A nanobody against polyhydroxyalkanoic acid synthase

The target was a protein from Pseudomonadota annotated as polyhydroxyalkanoic acid synthase, and the sequence used may be just one domain of it.

Target sequence: MSRIEILHPHARRPEDVRRLVADIAAKLQERYGVASTADGDDAIRLSGTGIQGRIRMQPGQVQVVAELGLLFSAMKDLVEDEIRRVLREKLG

The binder was a nanobody, numbered here sequentially along the chain and not by an antibody scheme.

Starting sequence: QVQLVESGGGLVQPGRSLRLSCAASGYTIRYSPAAWYRQAPGKQRELVASILGGDLTNYADSVKGRFTISRDNGKNTVYLQMNSLKPEDTAVYYCNVDDGEYWGQGTQVTVSS

Folding the sequences together gives this model.
């Protein structure tokens, strides 16, 4: 299994970040079929067939970690690039 | 109960096309990782094409540009379009969904004059 870790800095206000991260989770759900659940006030847990992840909201940045099953690992670079694209689209 | 029903295999001449289908029942394929594998006599099973949730696809180098994996969520079916078939494509083709959990029985593809 492979692992993706992304730290994405941003200039968004803390009060806006939660809503924008929810939008990111919704985009990833549409793209990869992951379900999202709240993980405290500062993270969203994502889970789907062959992929498990977490988006953690930190001061001035978000951290995305994904653990990949067999088929997702075969396309790790493409998956990572798409996640980075969605992060840039939503957070800047 | 999950069932995968494969179809579309057969004997064809080199240069022709075939379209393999893998119809799923008891399982919704919409967001599932899916793949086609093949195994020629005396060789190891190899990944031919895969598709993730959405439309992210990947192909073995030997079939890139000739084969296309797709799915039709309305028919709950995964496809493999095989164009410009060559004798080295001769193999049993297997459908896989749910990241290795469910497999079809295989369909024979033979490319010969």
């Amino acid at each position: 299994m492979s692992r993706i870790e992304i730290l994405h800095p941003h200039a968004r206000r803390p009060e806006d970040v939660r809503r924008l991260v929810a939008d990111i989770a919704a985009k990833l759900q549409e793209r990869y079929g992951v379900a999202s659940t709240a993980d405290g006030d500062d993270a969203i847990r994502l889970s789907g067939t062959g992929i498990q992840g977490r988006i953690r909201m930190q001061p001035g940045q978000v951290q995305v970690v994904a653990e990949l099953g067999l088929l997702f690992s075969a396309m790790k670079d493409l998956v990572e690039d798409e996640i980075r694209r969605v992060l840039r689209e939503k957070l800047g | 109960q999950v069932q995968l029903v494969e179809s579309g295999g057969g004997l064809v001449q080199p240069g022709r096309s075939l379209r393999l289908s893998c119809a799923a029942s008891g399982y919704t394929i919409r967001y599932s990782p899916a793949a086609w594998y093949r195994q020629a006599p005396g060789k190891q099973r190899e990944l031919v094409a895969s598709i993730l949730g959405g439309d992210l696809t990947n192909y073995a180098d030997s079939v890139k540009g000739r084969f296309t994996i797709s799915r039709d969520n309305g028919k709950n079916t995964v496809y493999l379009q095989m164009n410009s078939l060559k004798p080295e494509d001769t193999a049993v083709y297997y459908c896989n969904v749910d990241d290795g959990e469910y497999w079809g029985q295989g369909t024979q593809v033979t490319v010969s004059s």

The site on the target comprised the helical residues Q29 to Y32, L70 to F72, A74, M75, L78, V79 and E82, together with the loop residues G33, T49, G50 and G69. All the structures and binding outcomes that follow were computed, and none was measured.

Each variant was compared with the parent sequence, meaning the best design up to that point, and every substitution was in the nanobody. The first parent was the starting sequence, which could not be placed reliably on the target.

1. L52S+G54L, both in CDR2, was predicted to weaken binding. Neither this variant nor its parent had a dependable position on the target, so contacts could not explain the difference.

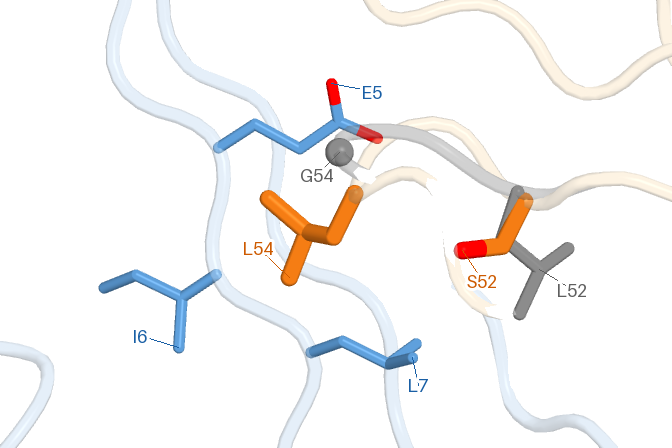
L52S+G54L near target E5, I6 and L7, with the old binder laid onto the new pose; close-ups show old side chains in gray, new ones in orange and target residues in blue. Only one of the repeated predictions is pictured each time, with dashes for its possible hydrogen bonds; the text counts only contacts that most of the models share.

2. In CDR1, P33N+A35V was computed to be unfavorable. It exchanged a rigid proline for a polar residue and enlarged a nearby alanine. The placement remained uncertain, leaving no interface to interpret, and the starting sequence stayed the parent.

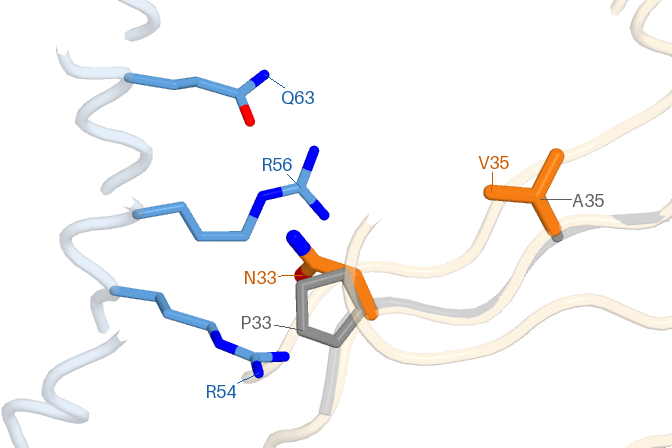
P33N+A35V near target R54, R56 and Q63, with the old binder laid onto the new pose.

3. G54V+L56M, in CDR2, was predicted to strengthen binding, and a credible complex appeared. Binder V54 rested against target R31, and their backbones shared a hydrogen bond. Binder M56 lay across target Y32, M75, L78, V79 and E82. Methionine is long and flexible, which plausibly suited this uneven, mostly nonpolar surface, although the gain belonged to the pair. This variant became the parent.

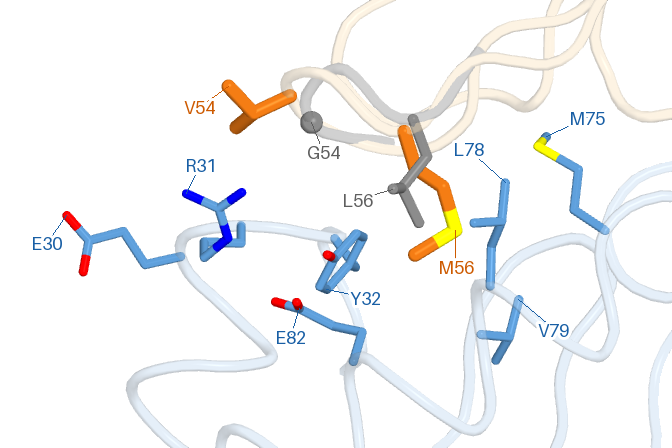
G54V+L56M with target E30, R31, Y32, M75, L78, V79 and E82.

4. For Y31F+L52V, the prediction was a large strengthening of binding. In CDR1, binder Y31 had contacted target E30 through G33 and formed a hydrogen bond to the E30 backbone. Phenylalanine, lacking the hydroxyl, lost that bond and sat against target Y32 and G33. In CDR2, valine met the same target residues as leucine had: L71, F72 and M75. Slightly smaller side chains may have let the surfaces fit together better, but the contacts alone did not account for the gain. Both substitutions were carried forward.

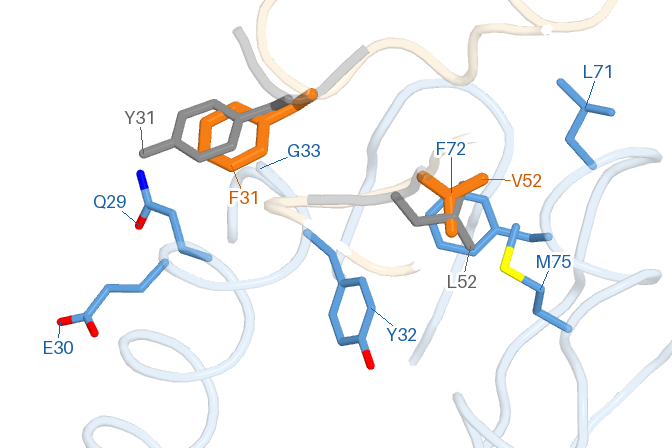
Y31F+L52V with target Q29, E30, Y32, G33, L71, F72 and M75.

5. M56L+T57I, in CDR2, was computed to be strongly unfavorable. Back at position 56, leucine kept target Y32 and V79 but missed M75 and L78. Binder I57, like the threonine before it, only grazed the target, and framework residue L47 lost its contact with target L71. The shorter, branched leucine probably covered this surface less well than methionine.

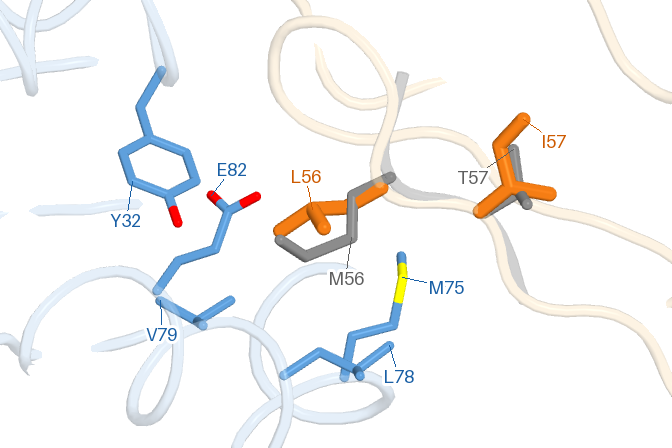
M56L+T57I with target Y32, M75, L78, V79 and E82.

6. M56Y+D99I was predicted to weaken binding sharply, and the nanobody no longer had a reliable placement. In the parent, D99 of CDR3 had lain against target G69 and L70 and hydrogen-bonded to the backbone of L70 and L71. An isoleucine side chain cannot form such bonds, while a rigid tyrosine ring may have fitted poorly where methionine had been. Either could have been responsible.

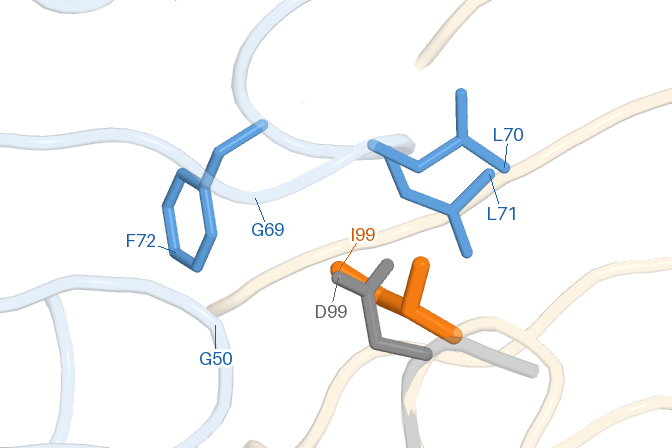
D99I near target G50, G69, L70, L71 and F72, with the variant laid onto the earlier design's pose.

7. F31V+D98T came out as unfavorable in the calculation. The smaller valine kept target Y32 but lost G33, and position 98 in CDR3 still only brushed target T49. Elsewhere, binder Y27 gained a hydrogen bond to target T49, and binder M56 reached target E82. However, binder L47 and S50 left target L71, and binder D55 lost its salt bridge to target R31. These scattered changes suggested that the whole nanobody had shifted a little.

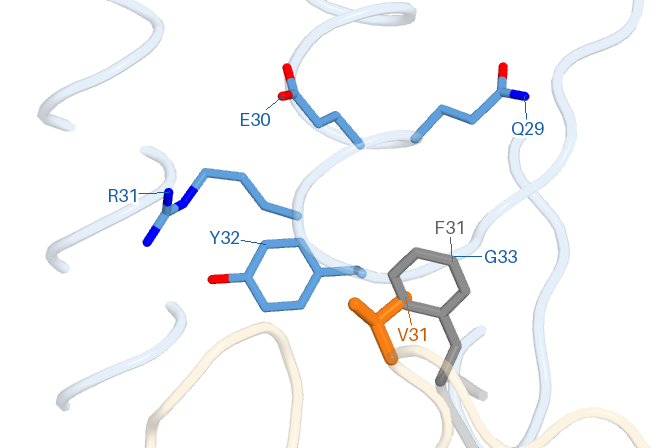
F31V with target Q29, E30, R31, Y32 and G33.

8. With V52I+D55N in CDR2, predicted binding weakened greatly. Isoleucine touched target L71, F72 and M75 just as valine had, so its extra carbon found no new partner and may have crowded the fit. Neutral asparagine could not keep the salt bridge from binder D55 to target R31, and was left at the edge of that arginine's reach. The two effects could not be separated.

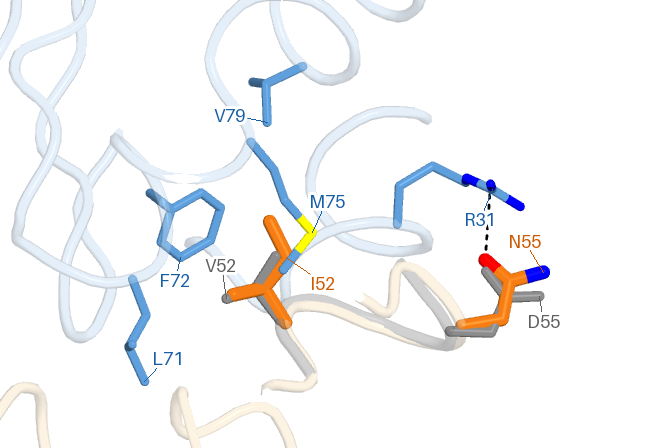
V52I+D55N with target R31, L71, F72, M75 and V79.

9. A34S+E101K was computed to be favorable and became the parent. Position 34 in CDR1 only skimmed target L71 with either side chain, and position 101 in CDR3 had no consistent partner before or after its charge was reversed. Binder M56 even lost its contact with target Y32. The contacts did not explain this gain, which may have arisen within the nanobody itself.

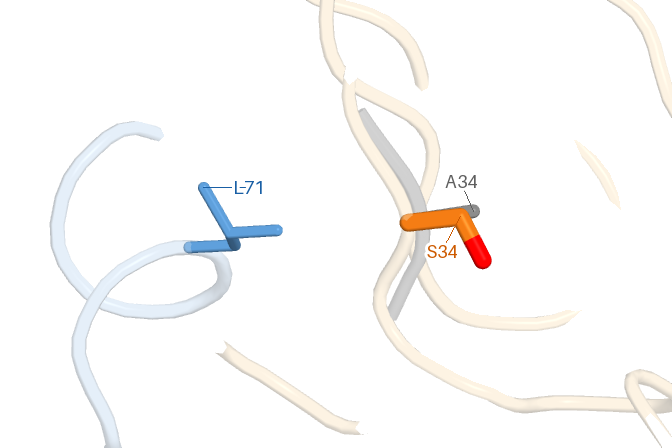
A34S with target L71.

10. D55V+M56I was predicted to weaken binding substantially. In the new parent, binder D55 was only marginally in contact with target R31, and valine had no lasting contact at all. Isoleucine at 56 picked up target Y32 and kept M75 and L78, but lost V79. As with leucine, a branched side chain seemed an imperfect stand-in for methionine, though removing the aspartate may also have mattered.

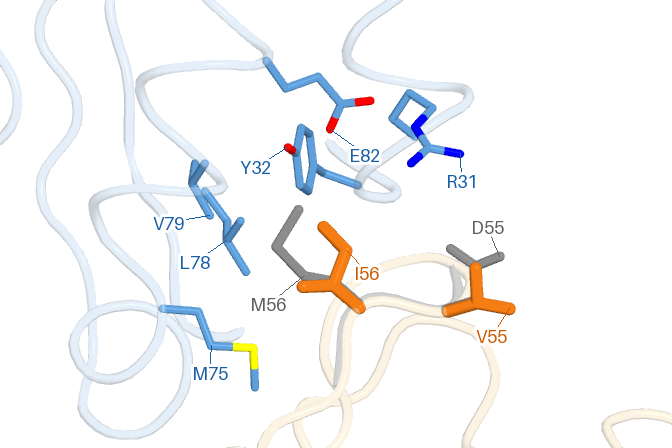
D55V+M56I with target R31, Y32, M75, L78, V79 and E82.

11. The calculation found A35L+S50I highly unfavorable. Binder A35 in CDR1 and S50 in CDR2 had both rested on target L71. Their larger replacements did too, and I50 also reached target M75. Binder M56 and D98 gained contacts, but binder F31 lost target Y32, V52 lost target L71, and V54 lost its backbone hydrogen bond. The added bulk around target L71 probably pushed neighboring residues out of place.

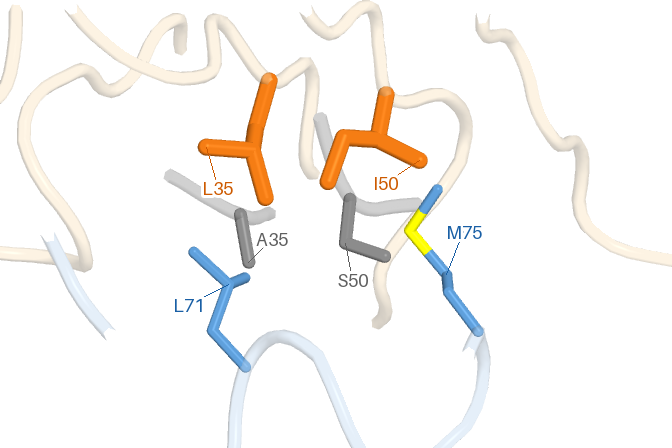
A35L+S50I with target L71 and M75.

12. F31L+D98I was predicted to weaken binding considerably. In this parent, binder F31 spanned target E30, Y32 and G33, whereas leucine reached only Y32 and G33. Binder I98 made fuller contact with target T49 than aspartate had, and binder M56 added target Y32 and E82, but binder S50 lost target L71. The new contacts apparently did not make up for losing the ring, the charge or both.

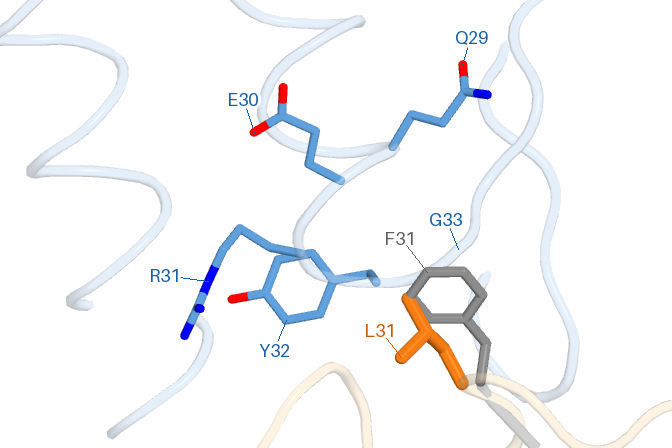
F31L with target Q29, E30, R31, Y32 and G33.

13. F31Y+G53L was computed to be very unfavorable. The restored tyrosine touched target Y32 and G33 but not E30. Binder G53 in CDR2 had lain just within reach of target R31, Y32 and F72, and leucine pressed against both aromatic rings. Meanwhile, the backbone hydrogen bond between binder V54 and target R31 disappeared. A side chain at 53 may have held the loop too far out to form it.

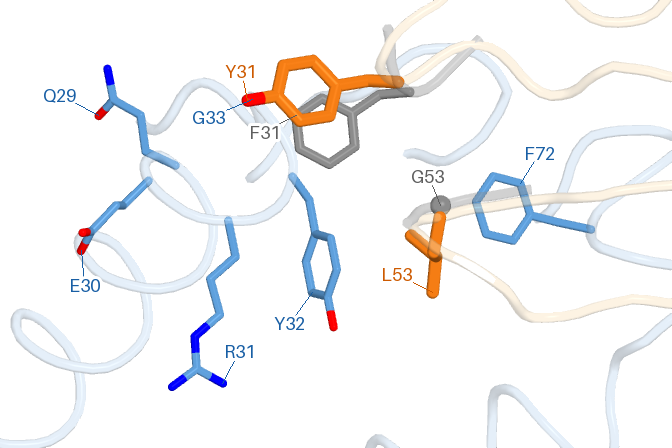
F31Y+G53L with target Q29, E30, R31, Y32, G33 and F72.

14. D55R+D99E brought a large predicted weakening of binding. Binder R55 found no stable partner, and it put a positive charge near target R31. Glutamate at 99 kept the hydrogen bonds to the backbone of target L70 and L71, as well as contact with G50 and G69, but no longer nestled against L70. Binder F31 also lost target Y32, while binder M56 regained it. Charge repulsion and an overlong acidic side chain were both plausible causes.

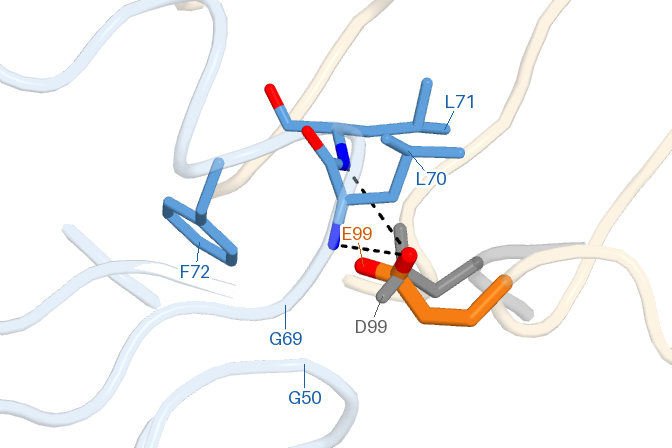
D99E with target G50, G69, L70, L71 and F72.

15. P33I+V52S was predicted to weaken binding severely, and no trustworthy complex was obtained. Binder P33 had sat against target T49, L71 and F72, while binder V52 covered target L71, F72 and M75. The pair thus altered two residues sharing one hydrophobic patch. Serine offers little nonpolar surface, and isoleucine lacks the ring with which proline constrains a loop, so either could have undone the fit.

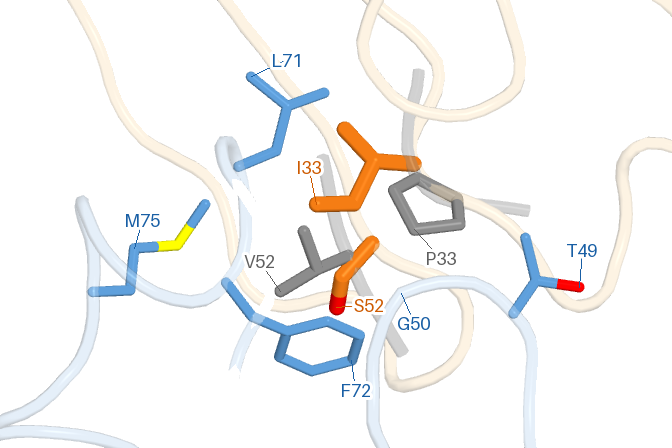
P33I+V52S near target T49, G50, L71, F72 and M75, with the variant laid onto the earlier design's pose.

16. S34E+G53W was computed to be markedly unfavorable. Glutamate, like serine, only grazed target L71. Tryptophan reached widely, to target Y32, I51, F72, V79 and E82, but binder V54 lost both its backbone hydrogen bond and its packing with target R31. This echoed leucine at 53: filling the space appeared to displace the neighboring residue, and broader contact did not bring stronger predicted binding.

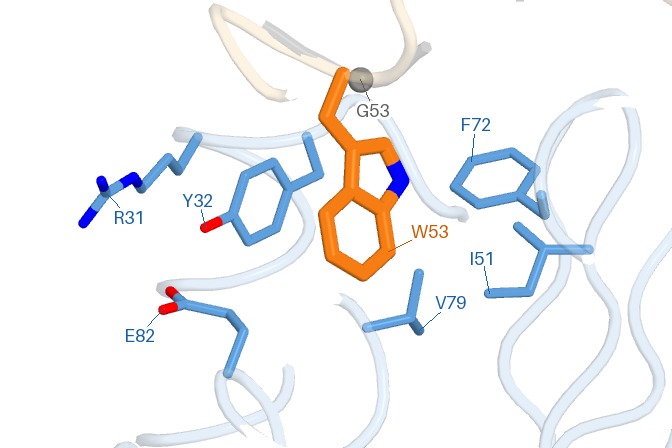
G53W with target R31, Y32, I51, F72, V79 and E82.

17. Under P33D+G53S, predicted binding weakened steeply and the placement became uncertain. Aspartate put a charge where proline had met target L71 and F72, which would be costly to bury. Serine is small, but may still have disturbed a loop shape that relied on glycine. Neither explanation was tested on its own.

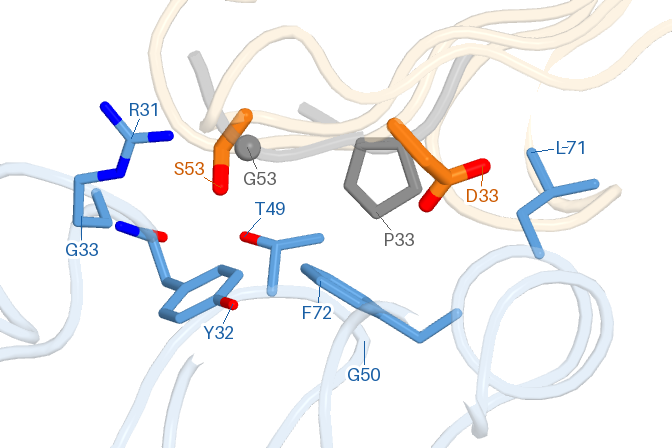
P33D+G53S near target R31, Y32, G33, T49, G50, L71 and F72, with the variant laid onto the earlier design's pose.

18. F31I+N58L was predicted to weaken binding. Isoleucine kept target Y32 and G33 but lost E30, as leucine had. In CDR2, binder L58 added target A74 to the M75 contact that asparagine had made. Binder M56 gained target E82, while binder S50 lost target L71. An aliphatic residue again seemed a poorer match than phenylalanine at 31, though position 58 may have contributed.

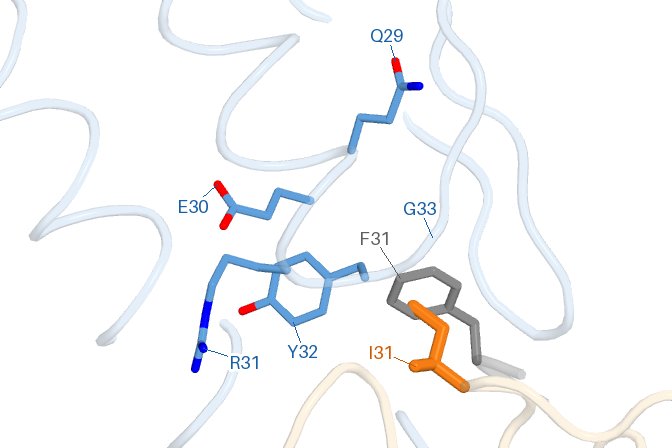
F31I with target Q29, E30, R31, Y32 and G33.

The best design was variant 9, which carried Y31F+A34S+L52V+G54V+L56M+E101K. It was predicted to bind far more strongly than the starting sequence, and its interface was modelled with confidence.

Final sequence: QVQLVESGGGLVQPGRSLRLSCAASGYTIRFSPSAWYRQAPGKQRELVASIVGVDMTNYADSVKGRFTISRDNGKNTVYLQMNSLKPEDTAVYYCNVDDGKYWGQGTQVTVSS

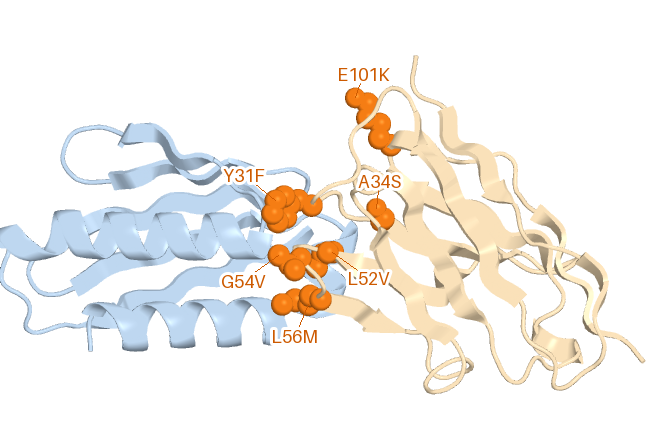
The whole final complex, with the target in pale blue, the binder in pale orange and the side chains that differ from the start as orange spheres.

So what did this target want from a binder? Every variant changed two positions, so the preferences at single positions were inferences. Above all, the predictions favored close, compact packing around target L71, F72 and M75. Binder P33 and V52 lay at the center, with small residues at 35 and 50, framework L47 against target L71 and binder N58 against target M75. Flexible M56 extended the coverage to target L78 and V79.

On one flank, the predictions favored phenylalanine at binder 31 against target E30, Y32 and G33. They also favored glycine at 53 beside V54, whose backbone bonded to target R31, and aspartate at 55, even without a firm salt bridge. On the other flank, they favored the short acidic D99, hydrogen-bonded to the backbone of target L70 and L71. Binder S34 and K101 were favorable together, for no reason evident at the interface.

The predictions argued against enlarging binder positions 35, 50 or 52, adding any side chain at 53, replacing P33, F31 or either of those aspartates, and putting a branched or aromatic residue at 56. Extra contacts were repeatedly computed to be a poor trade when they came at the expense of packing on target L71 or the backbone bond to target R31.